Reshaping a helical minibinder against MinC

The target was the probable septum site-determining protein MinC from Hydrogenibacillus: MAARAPRLHIKGTRDGLVFYFDPNASVEELLVALEERLTEGIDRLAERGGPTPVILHFGTRFVPEEVLAAILEAFRSRPALVVREVVRDVYRKDEVEQMLRRARMRTEVGIIRSGELVESEGDILILGDVNPGGVVRAGGNIFVFGQLAGVAHAGCGGRSRLIVAHDFRATHLSIGGVHAEAVPPEHYGRGAFVRLEGEALRFYPIGALRTLDLGAPV

The starting design was a minibinder of 68 residues: MSSSSISDIIKMLRLLKEIEALVIALFIVDDAIEEDPENREKYKEIREELREALPRAIEASEEVAKKL

Folding the sequences together gives this model.
Amino acid sequence: MAARAPRLHIKGTRDGLVFYFDPNASVEELLVALEERLTEGIDRLAERGGPTPVILHFGTRFVPEEVLAAILEAFRSRPALVVREVVRDVYRKDEVEQMLRRARMRTEVGIIRSGELVESEGDILILGDVNPGGVVRAGGNIFVFGQLAGVAHAGCGGRSRLIVAHDFRATHLSIGGVHAEAVPPEHYGRGAFVRLEGEALRFYPIGALRTLDLGAPV
Amino acid sequence: MSSSSISDIIKMLRLLKEIEALVIALFIVDDAIEEDPENREKYKEIREELREALPRAIEASEEVAKKL
């Protein structure tokens, strides 16, 4: 009940309702929170007749045009609320396009052999092995249902920031530009995963996936 | 731009979370089969359900992506 951190804060003012969008929340978290608040009948807080002015405050978060359009569309179906102003402090181009490209999971079946490169701006799922000399480079997570004996470079674009394998023998690893020098002996040749935690990579046995909170955004 | 774009964006993001969860669950179930022999057959049944669900979720996400 009290443990949920708000991703969207709504404040009543003389000028109407101000929606503060948490700059650290994911786009998905913000859109879900908005839908919940609008479905819960937030307009009941407006005691005046006629439409209540709404100010959207994005703070330091860049909001791509497609996301802003989707947010504005959610208000259009609710005539009791009228968006009068959008306040934004930072511009970044094409963030929605990057998000959509990172949304795709690339799946490969078979062996990634020496000299081969598998690349994706999103997650990569290998149903098979990555042999020595094979390289997998993802903008998100890397999942190997088999032996990971080559090189794996994962990104920060995935929610979980992981490299996971049934048999972990990789020669070089990185997540988001943070490198691991070697697979620790207790994990070598075994099921394991690596997670980017803060600015360091940490290795875990596969069983630890049960207890790890993988949904928290950074 | 579609008039249902916020709904499609939410659906896409939920499917991606579901796909990640299914992949992680498969790793967990594979480990449980080795580590908990008393419940091995139950875990094998769950594994088959996950193996059926994952391709469907991936296909669904690709269909939604075409709308975006």
């Amino acid at each position: 009940m009290a443990a949920r951190a708000p991703r969207l804060h709504i404040k009543g003012t003389r000028d109407g309702l101000v929606f503060y969008f948490d700059p650290n929340a994911s786009v998905e978290e913000l859109l879900v929170a908005l839908e919940e608040r609008l479905t819960e009948g937030i307009d009941r807080l407006a005691e005046r007749g006629g439409p209540t002015p709404v100010i959207l405050h994005f703070g330091t978060r860049f909001v791509p045009e497609e996301v802003l359009a989707a947010i504005l569309e959610a208000f259009r179906s609710r005539p009791a609320l009228v968006v009068r102003e959008v306040v934004r402090d930072v511009y970044r181009k094409d963030e929605v396009e990057q998000m959509l490209r990172r949304a795709r999971m690339r799946t490969e079946v078979g062996i990634i052999r020496s000299g081969e490169l598998v690349e994706s701006e999103g997650d990569i799922l290998i149903l098979g092995d990555v042999n020595p000399g094979g390289v997998v480079r993802a903008g998100g997570n890397i999942f190997v249902f088999g032996q990971l004996a080559g090189v794996a470079h994962a990104g920060c674009g995935g929610r979980s920031r992981l490299i996971v394998a049934h048999d972990f023998r990789a020669t070089h690893l990185s997540i988001g530009g943070v490198h691991a020098e070697a697979v620790p002996p207790e994990h070598y040749g075994r099921g394991a995963f690596v997670r980017l935690e803060g600015e360091a990579l940490r290795f875990y046995p596969i069983g630890a996936l049960r207890t790890l909170d993988l949904g928290a955004p950074v | 731009m579609s008039s249902s774009s916020i709904s499609d964006i939410i659906k896409m993001l939920r499917l991606l979370k579901e796909i990640e969860a299914l992949v992680i669950a498969l790793f967990i179930v594979d480990d449980a089969i080795e580590e908990d022999p008393e419940n091995r057959e139950k875990y094998k049944e769950i594994r088959e359900e996950l193996r059926e669900a994952l391709p469907r979720a991936i296909e669904a996400s690709e269909e939604v992506a075409k709308k975006l």

The binder's first helix lay across a largely hydrophobic surface, where strands of the target presented Met105, Leu125, Phe143 and Phe145. To one side stood a target helix carrying Leu100 and Ala103, and to the other His166 and a helix carrying Ile206, Leu209 and Arg210.

All structures and binding effects described here came from computation, not measurement. Each round made one or two swaps in the template, meaning the best design up to that point, and was judged against it.

With L16T/V23N, the first round's binder was predicted to grip the target far worse. Thr16 still touched the target's Ala103, as the leucine had. The binder's Val23, however, had nestled among Met105, Leu125, Phe143 and Phe145, and asparagine kept only Phe143. A polar amide on that greasy patch was the likelier culprit, although the two swaps were not tested separately. Both were dropped.

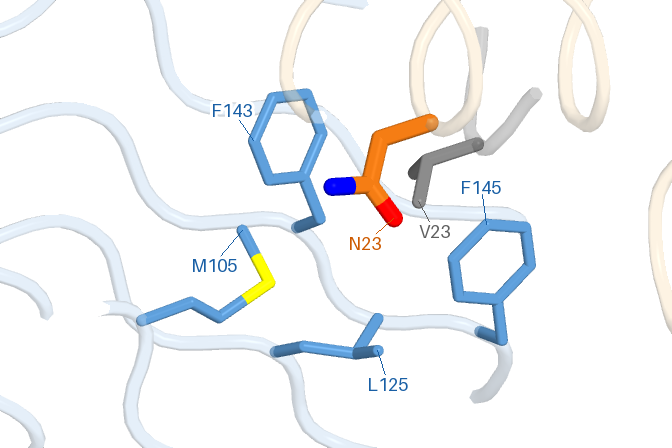
V23N beside the target's Met105, Leu125, Phe143 and Phe145, with the old side chain in gray, the new one in orange and target residues in blue. Each close-up shows one of several predicted models, with close polar atoms joined by dashes; the text follows the consensus of the predictions, so the two can differ.

After I24Y, the binder showed a loss in predicted affinity. Ile24, on the first helix, had rested against the target's Leu214. Tyrosine kept that contact, reached Phe143 and formed a hydrogen bond with Ser160, so the contacts did not explain the loss. Isoleucine stayed.

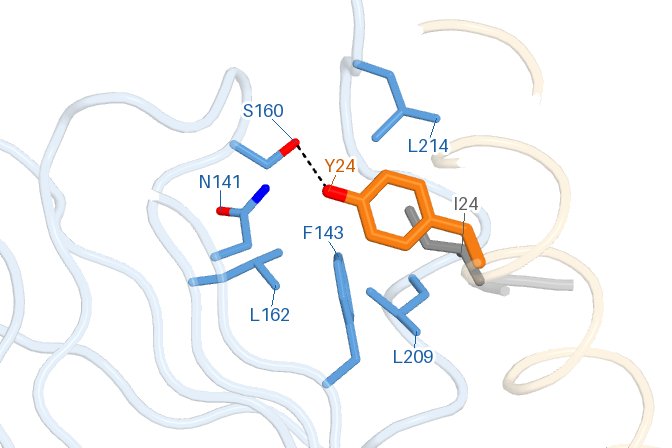
I24Y among target residues including Phe143, Ser160 and Leu214.

F27Y made modelled binding weaker. The binder's Phe27 sat in a pocket lined by the target's Phe143, Val144, Phe145, Val164, Ala165, His166, Ile206 and Leu209. Tyrosine retained most of these neighbours and hydrogen-bonded to the backbone of Val144 and Val164. Burying a hydroxyl means stripping it of water, and the new bonds may not have repaid that cost. The swap was discarded.

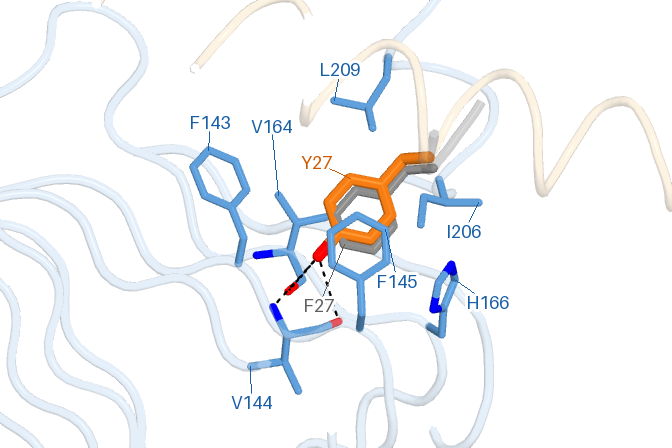
F27Y with the target's Phe143, Val144, Phe145, Val164 and His166.

In silico, I6M/E20R raised affinity for the target. Neither isoleucine nor methionine at position 6 made a lasting contact at this stage. The binder's Glu20 had formed a salt bridge with the target's Arg159 and a hydrogen bond with Ser160, but it also lay near the negatively charged Asp123. Arginine gave up the first two partners and paired with Asp123. Relief of that repulsion plausibly helped, though neither swap was tried alone. The pair became part of the template.

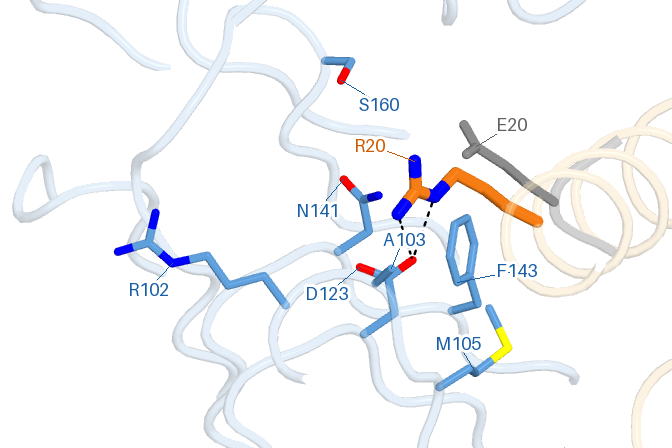
E20R near target residues including Asp123, Phe143 and Ser160.

The model's verdict on F27Y/I58F was essentially unaltered binding. Tyr27 again bonded to the backbone of the target's Val144 and Val164. On the binder's second helix, Ile58 had only grazed the target's Thr107, whereas phenylalanine settled against Met105 and Leu125. Since F27Y alone had hurt the earlier template, the added packing may have offset a tyrosine penalty. Neither swap was kept.

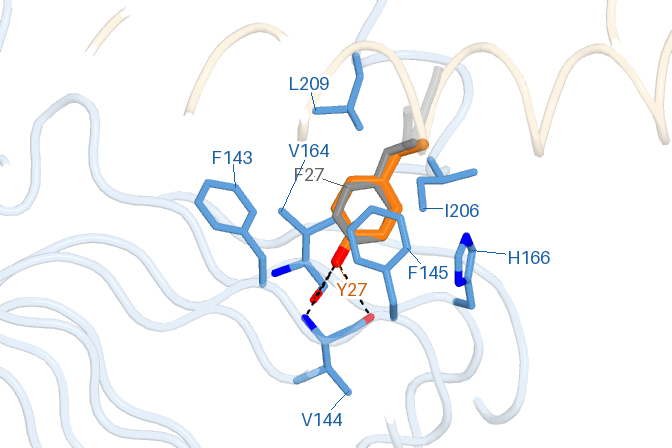
F27Y, made alongside I58F, with the target's Val144, Val164, Ile206 and Leu209.

The next round examined I28E, and predicted binding was diminished by it. The binder's Ile28 had leaned on the target's Leu209 and Arg210. Glutamate might seem a natural partner for arginine, but it touched Arg210 without forming a salt bridge and lost Leu209. It apparently surrendered hydrophobic contact for little in return, and the template kept its isoleucine.

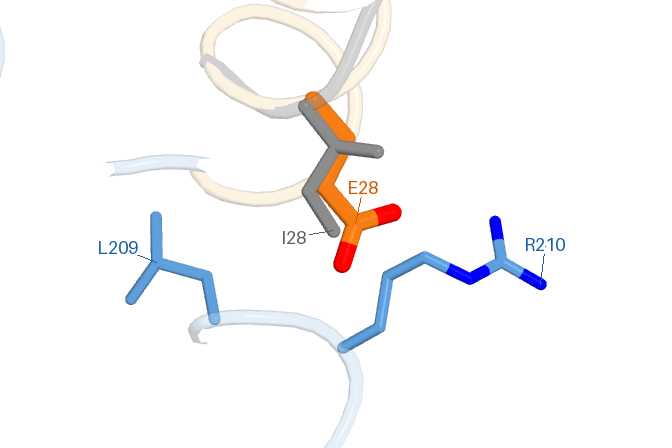
I28E next to the target's Leu209 and Arg210.

With R20F, the binder was expected to hold the target about as well as before. The salt bridge to the target's Asp123 gave way to packing against Phe143 and Leu214, while the binder's Val23 slipped off Leu125. That such different side chains performed alike suggested the bridge was replaceable, and that avoiding a negative charge here might matter more. Arg20 remained.

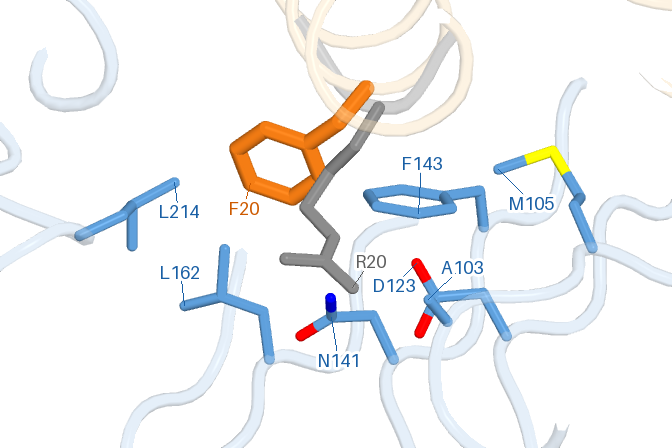
R20F among target residues including Asp123, Phe143 and Leu214.

After L16A, the binder gained computed affinity over the template. Leu16 had touched the target's Ala103 and Arg104, while alanine touched only Ala103. Elsewhere, the target's Leu100 lost contact with the binder's Leu13 and gained it with Leu68. A smaller side chain may have let the helices settle more comfortably, but the contacts gave no clear explanation. Ala16 was carried forward.

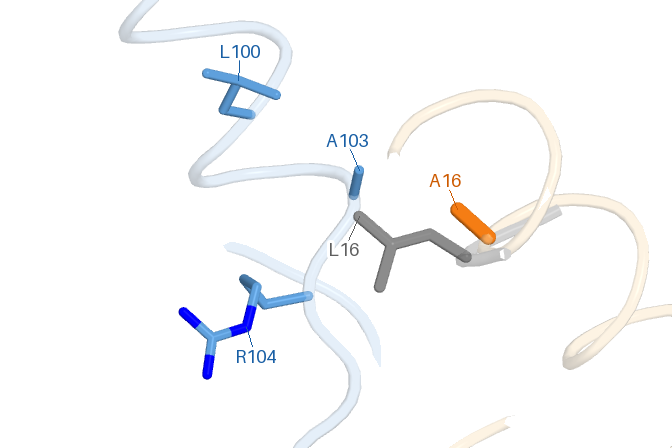
L16A facing the target's Leu100, Ala103 and Arg104.

A65D made no appreciable difference to predicted binding. Ala65, late in the second helix, had just brushed the target's Arg104, and aspartate formed a salt bridge with it. Meanwhile the binder's Val23 lost touch with Met105. Salt bridges often yield little when water competes for both partners, which may have been the case here. The template was left alone.

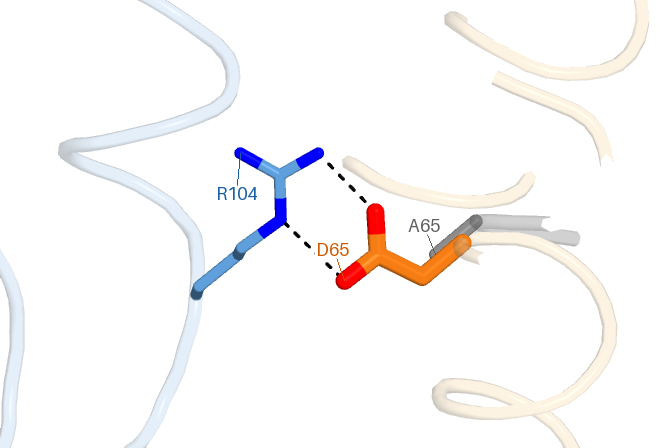
A65D beside the target's Arg104.

In the calculations, S61H increased affinity. Ser61, also on the second helix, had no stable contact with the target. The longer histidine hydrogen-bonded to the backbone of the target's Ala103 and lay against Met105, probably giving this helix a useful foothold. Contacts along the first helix shifted too: Met6 now met the target's Tyr91, Val96 and Met99, while Ile9 left Val96, and Met12 left Leu100 and Arg104. His61 joined the template.

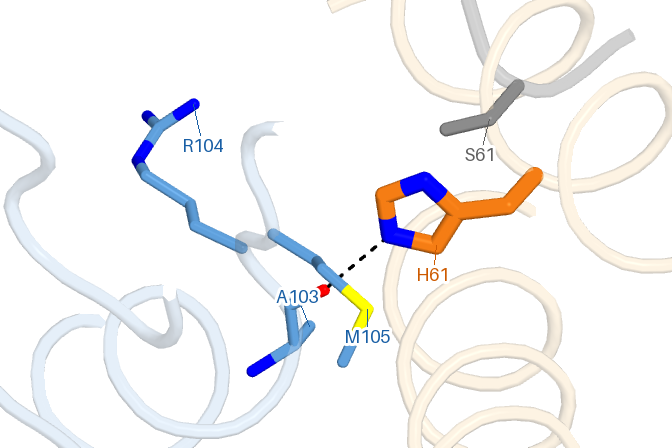
S61H with the target's Ala103, Arg104 and Met105.

For F27T, the model returned impaired binding. Threonine touched the target's Ile206 and Leu209 but no longer reached Phe143, Val144, Phe145, Val164 or Ala165. It formed a hydrogen bond with His166, while the binder's Asp30 lost its own bond to that residue. So small a side chain presumably left much of the pocket empty, and it was not adopted.

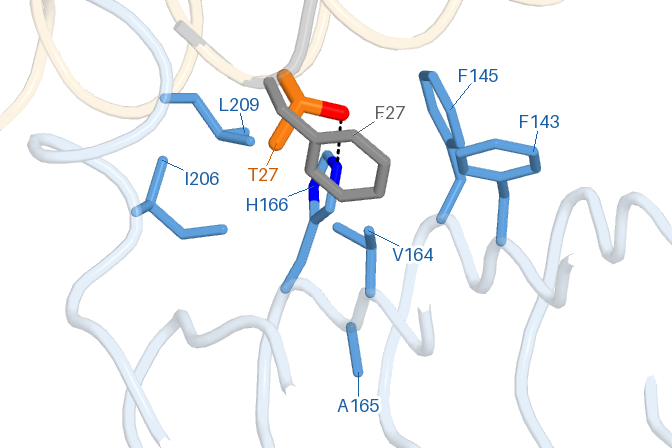
F27T among the target's Phe143, Phe145, His166, Ile206 and Leu209.

R14E/F27L was examined next, and it reduced modelled binding. The binder's Arg14 had only skimmed the target's Arg84 and Glu85, and glutamate made no persistent contact. Leu27 preserved much of the pocket packing but missed Phe143, Val144 and Ala165. Incomplete filling would agree with the threonine result, although the charge reversal at position 14 could also have contributed. Both swaps were set aside.

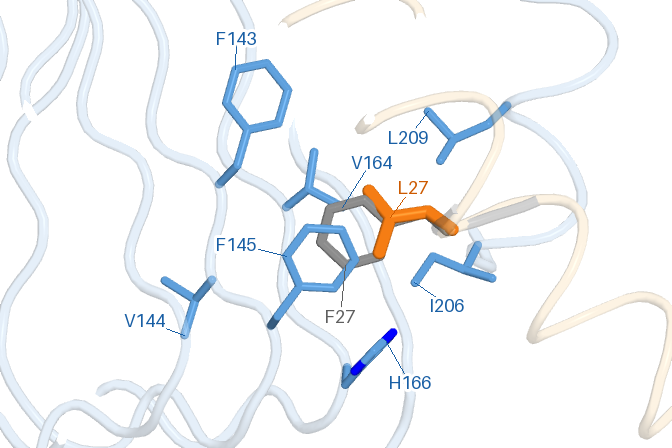
F27L with the target's Phe143, Val144, Phe145, Val164 and His166.

With L54N, the binder's predicted grip loosened. Leu54, on the second helix, had made no consistent contact with the target. Asparagine lightly touched the target's Leu125, and the binder's Ile24 picked up Leu209, so the interface offered no obvious reason for the loss. Asparagine is a poorer helix former than leucine and may have unsettled the binder's own fold. Leucine was retained.

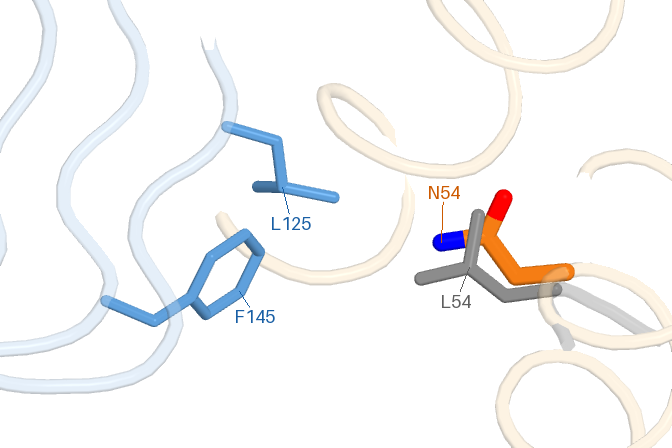
L54N near the target's Leu125 and Phe145.

After M12L/V23I, computed affinity was on a par with the template's. Leu12 touched the target's Ala103 as methionine had, and Ile23 met the same Leu125, Phe143 and Phe145 as valine. Both swaps preserved hydrophobic character, which probably explained why the pair was tolerated. Neither was carried forward.

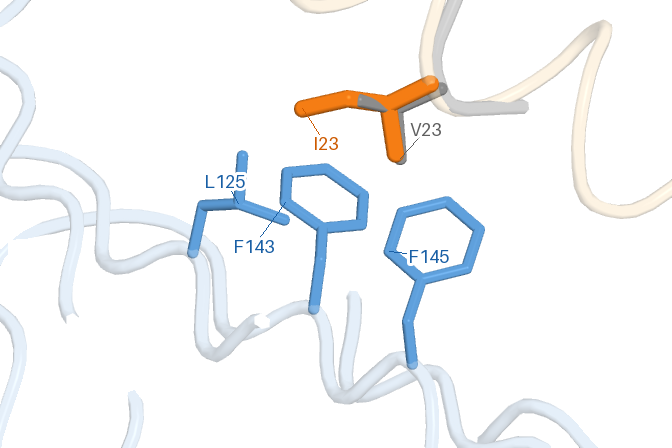
V23I against the target's Leu125, Phe143 and Phe145.

I10M left predicted binding much the same. Ile10, early in the first helix, had rested on the target's Glu85 and Val87, and methionine turned to Met99 instead. This looked like an even exchange of one packing site for another, and Ile10 stayed.

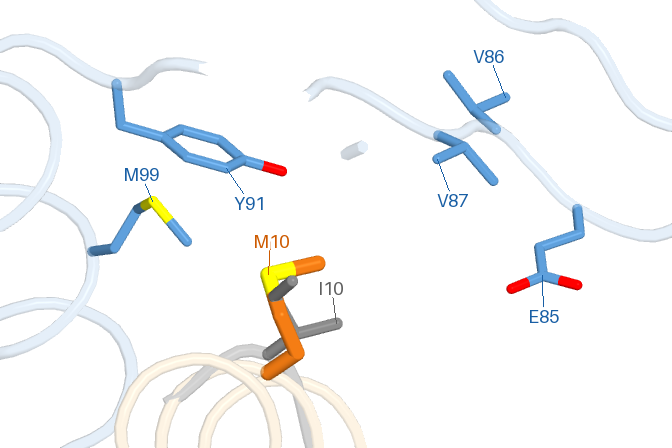
I10M among target residues including Glu85, Val87 and Met99.

The best design overall carried I6M/L16A/E20R/S61H. It was predicted to bind far better than the starting design, and its interface was modelled with confidence. Its sequence was: MSSSSMSDIIKMLRLAKEIRALVIALFIVDDAIEEDPENREKYKEIREELREALPRAIEAHEEVAKKL

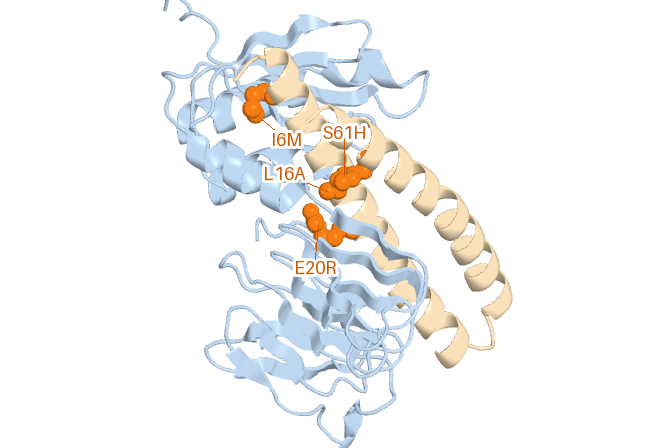
The whole final complex, with the target in pale blue, the binder in pale orange and the side chains of I6M/L16A/E20R/S61H as orange spheres.

For this target, the predictions favored a hydrophobic face on the binder's first helix, anchored by phenylalanine at position 27. Tyrosine and threonine each did worse there, as did leucine in a double swap. Nearby, they favored isoleucine over tyrosine at 24 and over glutamate at 28. Valine or isoleucine suited position 23, against the target's Leu125, Phe143 and Phe145, whereas the design with asparagine there and threonine at 16 fared far worse.

Around that core, the predictions favored a small alanine at binder position 16, arginine or phenylalanine at 20 near the target's Asp123, and histidine at 61 to reach the target's Ala103 backbone and Met105. They argued against polar groups on the hydrophobic face, against asparagine in place of Leu54, and probably against an acid at 20. An extra hydrogen bond or salt bridge was no guarantee of better predicted affinity, especially when hydrophobic packing was lost along the way.